# Substitutions in a minibinder against Heat shock protein 67B2-like isoform X2

The target was Heat shock protein 67B2-like isoform X2 from Drosophila kikkawai.

Target sequence: MLLQRFLMASRAHLAKKPQILTLIFHKGNMKRFFGRQEPTAIELVDYEYVKKLPCEPQKLLVDVREPNELEESGQIPTSINIPLAQVCQELVASKQIFECNYGRKRPELDTEIIFHCRSGKRSLQAAEVAVALGFRNVKNYEGSWLDWAKNEGLSS

Starting minibinder sequence: MSEIEKLFEEKKELIKSSKTKEEAFKAMNQFYKEAIKLSGGDYDDPEVSKNVVELAKIIKKKYYKNQ

Predicted structure:
């Protein structure tokens, strides 16, 4: 069961609504914003969502752990590694430099970006950096590496 | 003022006075590296990562708001 103290709440909507309602829990209060007003919600995704990403090359999975953590544990298929403190710089880098470094197109502002780390804490902060930079479709794999390893049958 | 808050204010001022975005990014990376040490090596310390977000907002405002 997901804890919703400060996590997003989402509503299923039929297409063509004149505005998008984004619900954000903050310190036990819900704030409602109409249209494209701030703040932008960060959607949480689970293992089943992330497992499908190899079939969805338009989406970008970003592992914000430090490189030594990947060396010790491994990484999720299709992920690129951008340590948390480098996320701001890399998301605004030239498209040529980004593609050279990661083998992927630098995301556009409407590209779906999913962040993860070890336990979901650093990746939530990375998602907030992306939102601050103007990215509009940002998600957090809250269970992150720990959840991935459990579901893949990797010992932790 | 805590050591992490003192470090944050120092790096914030370096970013505000920076002459290039490369200098600003360097200051933010230095904040993160040193703040992790001050937290006892806790990569998941939210006070460390929250301050990275604040520095990123300052860099965006200074270098990317009105390209």
């Amino acid at each position: 069961m997901l804890l919703q103290r400060f996590l997003m709440a989402s509503r299923a909507h039929l297409a063509k609504k004149p505005q998008i309602l984004t619900l954000i829990f903050h310190k036990g209060n819900m704030k409602r914003f109409f249209g494209r007003q701030e703040p932008t919600a960060i959607e949480l995704v689970d293992y089943e969502y992330v497992k499908k990403l190899p079939c969805e090359p338009q989406k970008l999975l970003v592992d914000v752990r430090e490189p030594n953590e990947l060396e010790e544990s491994g990484q999720i298929p299709t992920s690129i590694n951008i340590p948390l403190a480098q996320v701001c710089q890399e998301l605004v880098a030239s498209k040529q430099i980004f593609e050279c470094n990661y083998g992927r197109k630098r995301p556009e502002l409407d590209t779906e970006i999913i962040f993860h780390c070890r336990s979901g804490k650093r990746s939530l902060q990375a998602a907030e950096v992306a939102v601050a930079l103007g990215f509009r479709n940002v998600k957090n794999y809250e269970g992150s590496w720990l959840d991935w390893a459990k579901n893949e049958g990797l010992s932790s | 003022m805590s050591e992490i808050e003192k470090l944050f204010e120092e790096k914030k001022e370096l970013i505000k006075s920076s002459k290039t975005k490369e200098e600003a990014f360097k200051a933010m990376n230095q904040f993160y590296k040193e703040a992790i040490k001050l937290s006892g090596g806790d990569y998941d310390d939210p006070e460390v990562s929250k301050n990275v977000v604040e520095l990123a907002k300052i860099i965006k405002k200074k270098y990317y708001k009105n390209q």

Nothing was measured in the laboratory: all structures were computed, and each effect was judged by how a structure prediction model scored the interface.

## Mutant 1: S49K

Ser49, in the binder's third helix, lay against the target's Gln125 and was replaced by lysine. The mutant scored below the starting design, which was retained. The model could not place it reliably on the target. A long, positively charged side chain may have been hard to accommodate so near the target's Lys121 and Arg122.

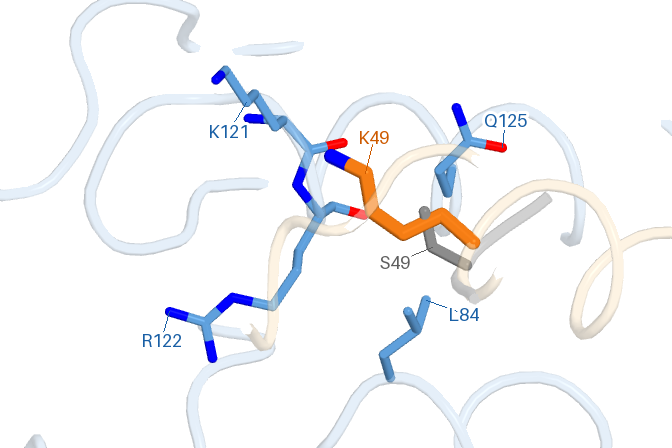
S49K in superimposed designs near target Leu84, Lys121, Arg122 and Gln125, with the old side chain gray, the new one orange and target residues blue. The close-ups each come from a single predicted structure, whose polar contacts are dashed; a bond that most other predictions lack is treated as absent in the text.

## Mutant 2: A56K

Further along that helix, Ala56 nestled against the target's Cys88 and Val129. With lysine here, predicted affinity was far lower, and the substitution was dropped. No dependable binding arrangement emerged. Alanine's methyl group probably fitted this nonpolar spot closely, leaving little room for a long, charged replacement.

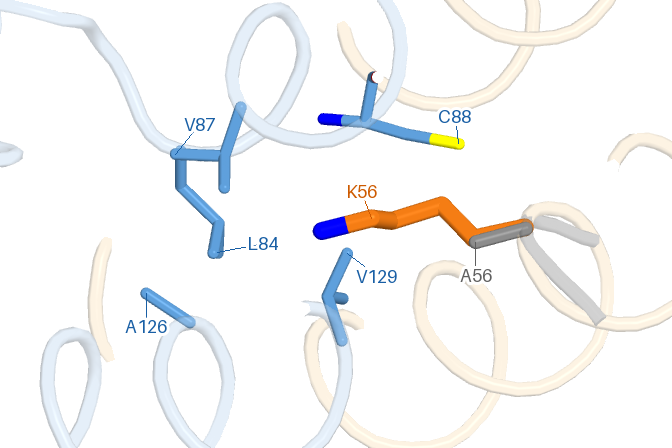
A56K in superimposed designs, with target Leu84, Cys88 and Val129 among the residues shown.

## Mutant 3: N29K

Asn29, in the binder's second helix, only grazed the target's Ala85, Gln86 and Gln89. When it became lysine, the modelled interface improved, and this mutant became the best design so far.

Lys29 rested against Ala85 and Gln86 and formed a hydrogen bond to Gln89. Its extra reach likely explained the gain, since lysine's methylene groups can lie along a surface while its amino group finds a polar partner.

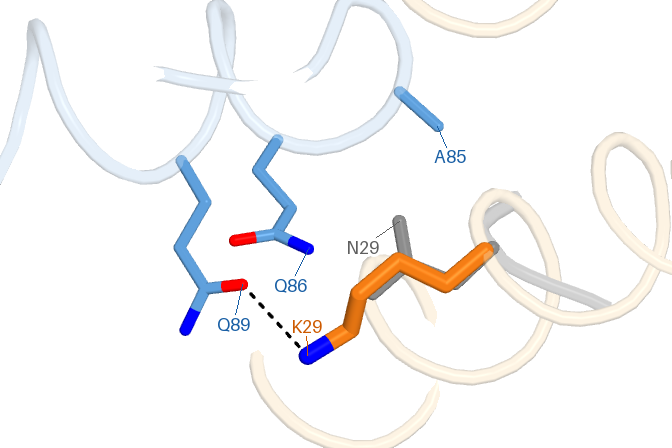
N29K beside target Ala85, Gln86 and Gln89.

## Mutant 4: A56M

In the design carrying Lys29, binder Ala56, the contact with target Cys88 and Val129, was changed to methionine. The result was far inferior by the score, so alanine stayed. Again the model found no convincing complex. Methionine is uncharged and flexible, which suggested that bulk alone was enough to disrupt this site.

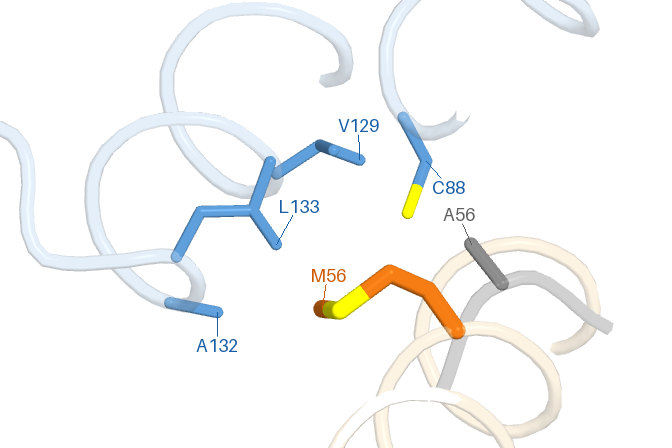
A56M with target Cys88, Val129, Ala132 and Leu133.

## Mutant 5: F25Q

Phe25, in the binder's second helix, covered the target's Cys88 and Gln89. Glutamine in its place was expected to reduce affinity sharply and was not kept. The binder's position on the target became uncertain, plausibly because a flexible, polar amide could not replace the broad, flat face of the ring.

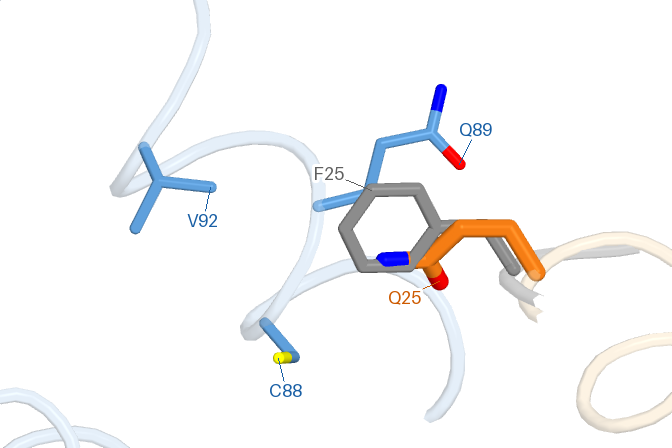
F25Q near target Cys88, Gln89 and Val92.

## Mutant 6: S49T

Binder Ser49, which touched the target's Gln125, was exchanged for threonine, an addition of one methyl group. Predicted affinity was much higher, and S49T joined N29K in the best design so far.

Thr49 kept the contact with Gln125 and also reached the target's Leu84. Elsewhere, binder Met28 regained its starting contact with target Cys88, while binder Asp44 lost its hydrogen bond to target Ser119. The methyl group probably filled a small nonpolar gap beside Leu84 without crowding its neighbors.

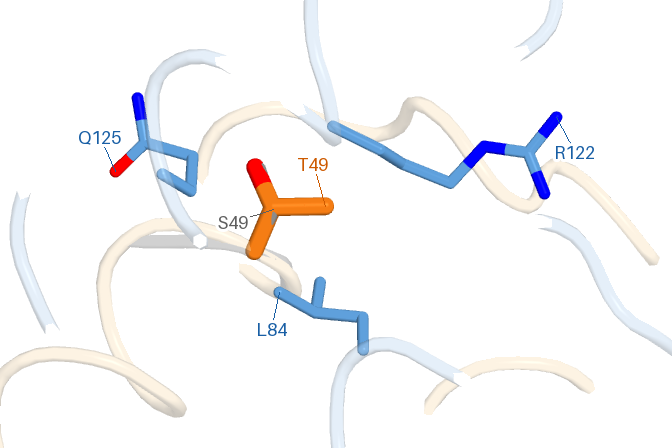
S49T in superimposed designs, with target Leu84, Arg122 and Gln125.

## Mutant 7: Y32E

Tyr32, in the binder's second helix, leaned on the target's Leu84 and Ala85. On substitution with glutamate, the modelled interface deteriorated severely, and tyrosine was retained. The mutant had no well-defined placement. The change likely removed an aromatic cover from two nonpolar residues and offered them a carboxylate, which is costly to take out of water.

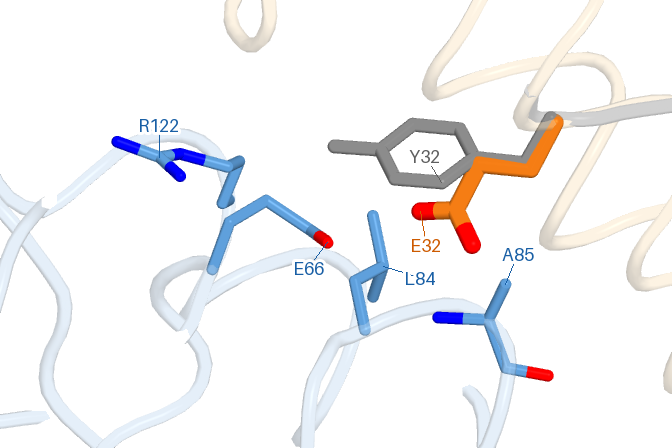
Y32E in superimposed designs, with target Glu66, Leu84, Ala85 and Arg122.

## Mutant 8: K65L

Lys65, in the loop at the binder's C-terminal end, had no consistent contact with the target. Its leucine mutant scored far below the best design so far and was set aside. Leu65 made no lasting contact either, so the contacts did not explain the drop.

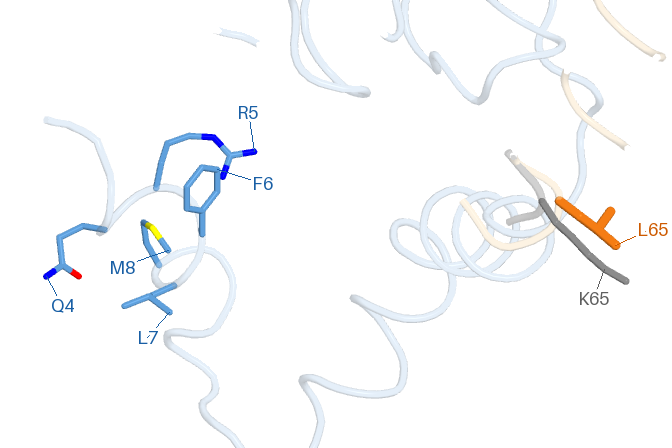
K65L with target Gln4, Arg5, Phe6, Leu7 and Met8.

## Mutant 9: F25L

Leucine took the place of binder Phe25, the ring lying over target Cys88 and Gln89. Predicted affinity was much lower, and Phe25 stayed. The model could not settle on a bound arrangement. Because leucine is also hydrophobic, the site seemed to need something more specific, perhaps the size and flatness of the ring.

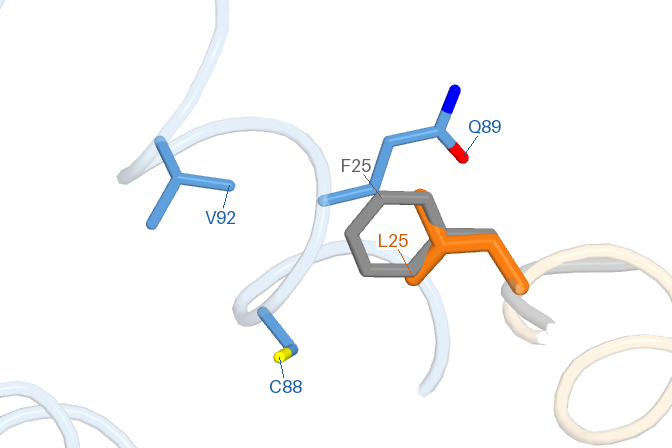
F25L in superimposed designs, with target Cys88, Gln89 and Val92.

## Mutant 10: D44N

Asp44, in the loop between the binder's second and third helices, touched the target's Lys121 and formed a salt bridge with its Arg122. It was changed to asparagine, which is similar in shape but neutral. This mutant was markedly inferior by the score and was not carried forward.

Asn44 still touched Lys121, but the salt bridge disappeared and the binder shifted. Binder Tyr43 left target Glu66 and Glu69 for Leu84, binder Lys29 lost target Gln86, and binder Thr49 gained a hydrogen bond to target Gln125. The negative charge had apparently anchored the loop and helped hold the whole binder in position.

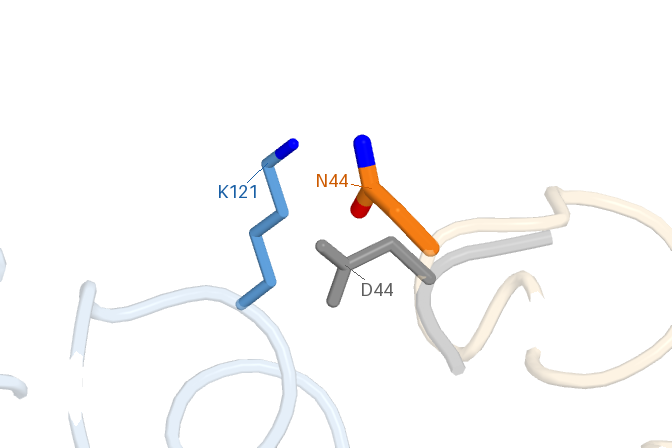
D44N in superimposed designs, beside target Lys121.

## Mutant 11: F25I

Binder Phe25, in contact with target Cys88 and Gln89, was replaced by isoleucine. The mutant scored far below the best design so far and was discarded, with no trustworthy placement on the target. As neither a polar side chain nor either branched aliphatic one could stand in, the aromatic ring itself was probably what suited this surface.

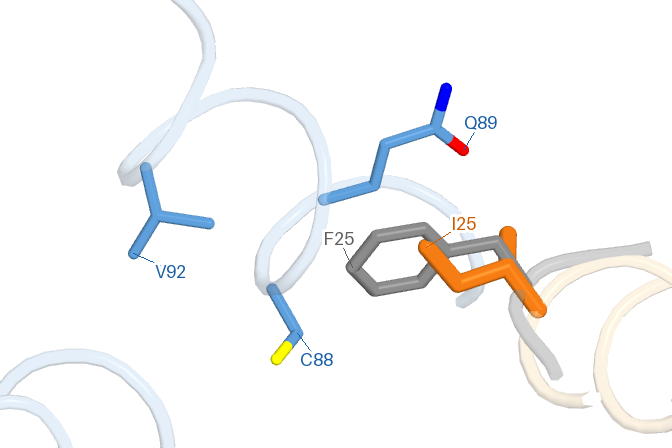
F25I near target Cys88, Gln89 and Val92.

## Mutant 12: Y43K

Tyr43, in the same binder loop as Asp44, sat against the target's Glu66, Glu69 and Arg122. Lysine here was expected to enhance affinity, and it entered the best design so far alongside Lys29 and Thr49.

Lys43 touched the same target residues. Although no salt bridge was identified, a positive charge near the two glutamates plausibly suited this acidic patch better than a neutral ring, even with Arg122 close by.

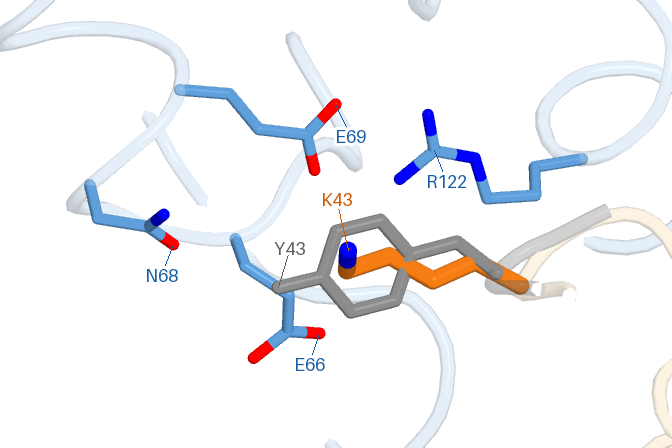
Y43K among target Glu66, Asn68, Glu69 and Arg122.

## Mutant 13: K65D

The charge of binder Lys65, which had no stable partner on the target, was reversed with aspartate. Predicted affinity was essentially unchanged, and lysine was kept.

Asp65 likewise found no partner. Elsewhere, binder Lys60 picked up a contact with target Ala132, and binder Met28 lost the one with target Cys88. Position 65 thus accepted either charge but not leucine, perhaps a preference for polar residues, though the contacts gave no reason for it.

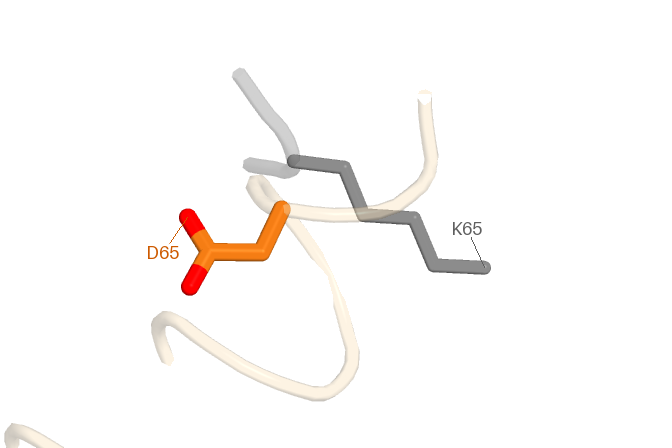
K65D, with no target residue near enough to be shown.

## Mutant 14: L14E

Leu14, in the binder's first helix, made no sustained contact with the target and was changed to glutamate. The mutant scored about level with the best design so far, which remained in place. Glu14 also stayed clear of the target, which probably explained why so large a chemical change mattered so little.

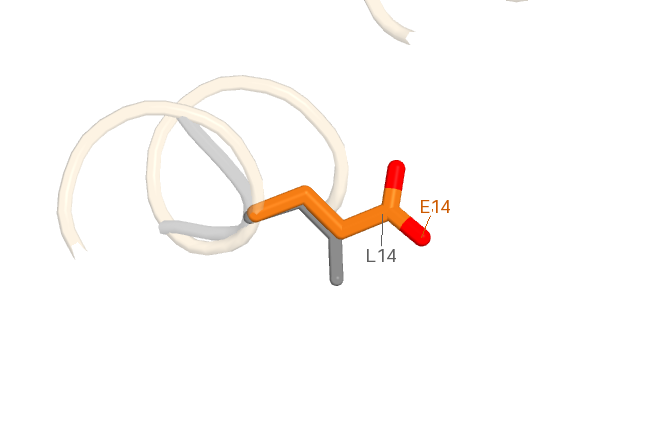
L14E, with no target residue within range of the view.

## Mutant 15: T49F

Binder Thr49 fitted against the target's Leu84 and Gln125. With phenylalanine there, the modelled interface deteriorated greatly, so threonine was retained. No reliable complex was predicted. Taken with the serine and lysine versions, this pointed to a tight space, with room for an extra methyl group but not for a long chain or a ring.

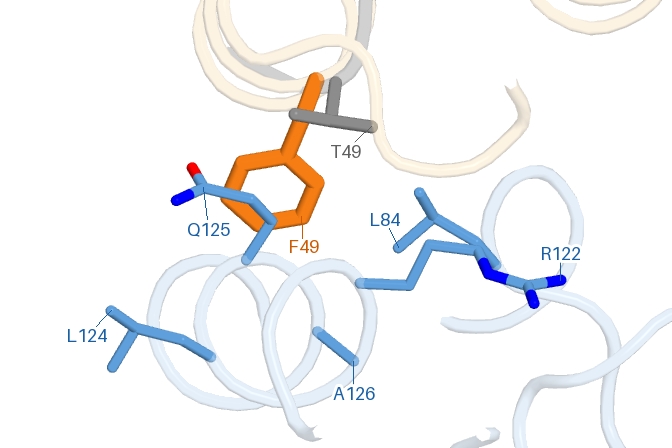
T49F in superimposed designs, with target Leu84, Arg122 and Gln125 among the residues shown.

## Mutant 16: A56G

Changing binder Ala56 to glycine removed the methyl group that met target Cys88 and Val129. Predicted affinity fell steeply, and alanine was kept. The model was again unsure where the binder belonged. Glycine may have left a cavity and loosened the helix, so that going smaller was no more acceptable than going larger.

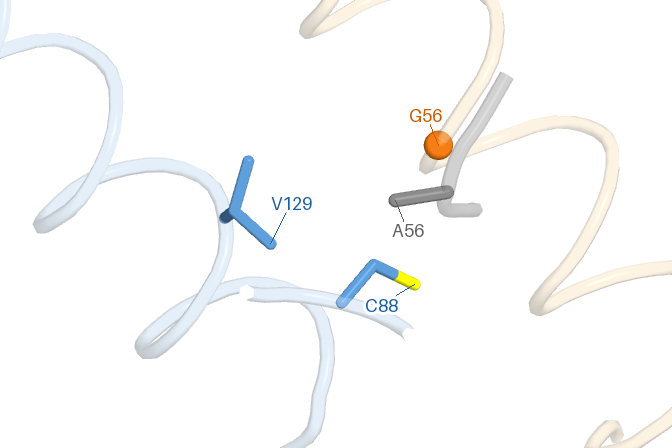
A56G facing target Cys88 and Val129.

## Mutant 17: K43F

Binder Lys43, lying against target Glu66, Glu69 and Arg122, was exchanged for phenylalanine. The mutant was far inferior by the score, and Lys43 stayed.

Phe43 touched the same residues, so the difference presumably lay in the chemistry of the contact. This charged patch appeared to prefer lysine's amino group to either ring, and phenylalanine lacked even the hydroxyl of the original tyrosine.

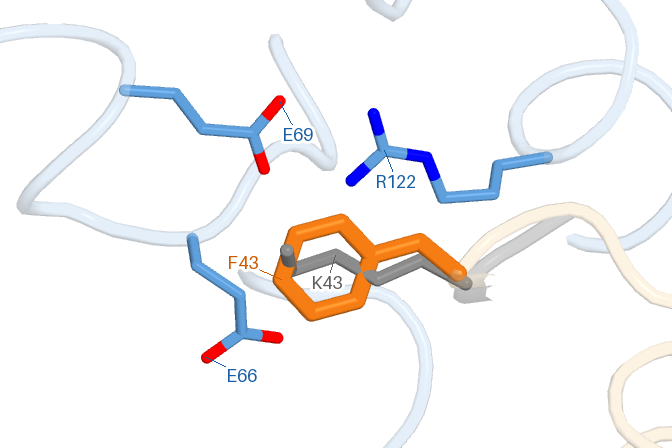
K43F among target Glu66, Glu69 and Arg122.

## Mutant 18: V52I

Val52, in the binder's third helix, just brushed the target's Leu84 and Ala85. Isoleucine left the score much as it was and was not adopted. Ile52 did make fuller contact with both residues. There seemed to be room for the added carbon, but filling it brought no clear predicted benefit.

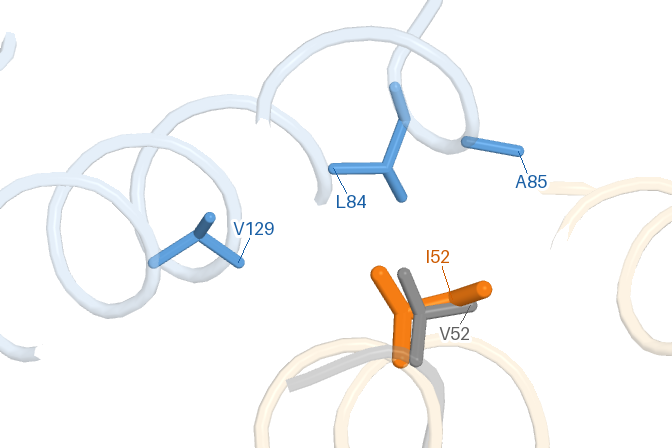
V52I with target Leu84, Ala85 and Val129.

## Mutant 19: I58V

Ile58, also in the binder's third helix, had no regular contact with the target and was shortened to valine. The modelled interface was about as good as before, and isoleucine was retained. Val58 stayed out of the interface, although binder Lys60 gained a contact with target Ala132. A conservative change away from the binding face probably had little to disturb.

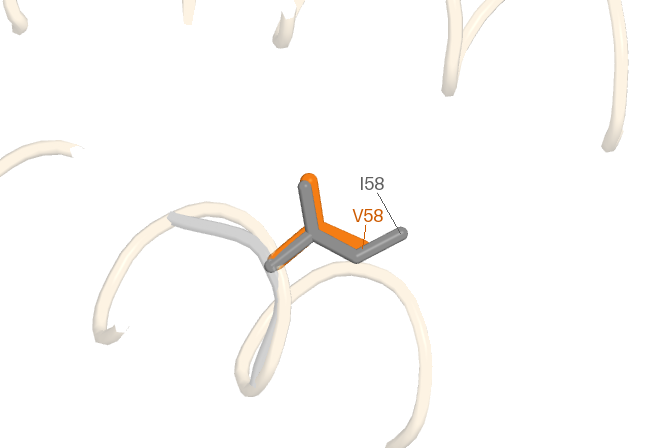
I58V, with no target residue close enough to appear.

## The final design

The best design overall was mutant 12, carrying N29K, Y43K and S49T. It scored far above the starting design, and its interface was predicted with confidence.

Final sequence: MSEIEKLFEEKKELIKSSKTKEEAFKAMKQFYKEAIKLSGGDKDDPEVTKNVVELAKIIKKKYYKNQ

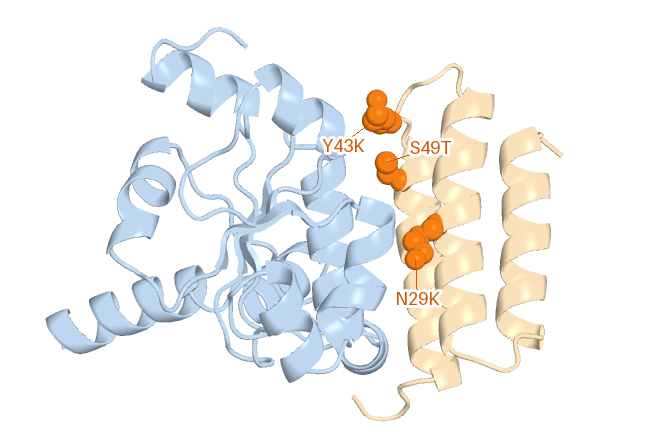
The whole final complex, with the target pale blue, the binder pale orange and the side chains that differ from the start as orange spheres.

## What this target wanted from a binder

The predictions favored close shape matching over the target's helical surface at Leu84, Ala85, Cys88 and Val129. On the binder's second helix, that meant keeping the rings of Phe25, over Cys88 and Gln89, and Tyr32, over Leu84 and Ala85. On the third helix it meant small side chains: threonine at 49, against Leu84 and Gln125, and alanine at 56, against Cys88 and Val129.

Around that core, the model preferred complementary polar groups. Binder Lys29 reached target Gln89, binder Lys43 lay by target Glu66 and Glu69, and binder Asp44 paired with target Arg122. The binder's Met28, Val53, Lys57, Lys60 and Tyr64 completed the interface, but were never substituted, so their preferences remained unknown.

The predictions argued against nonaromatic residues at binder position 25, glutamate at 32, bulky side chains at 49 or 56, glycine at 56, phenylalanine at 43 and loss of the negative charge at 44. Leucine at 65 was also disfavored, for no evident reason, whereas the substitutions tried at 14, 52 and 58 made little predicted difference.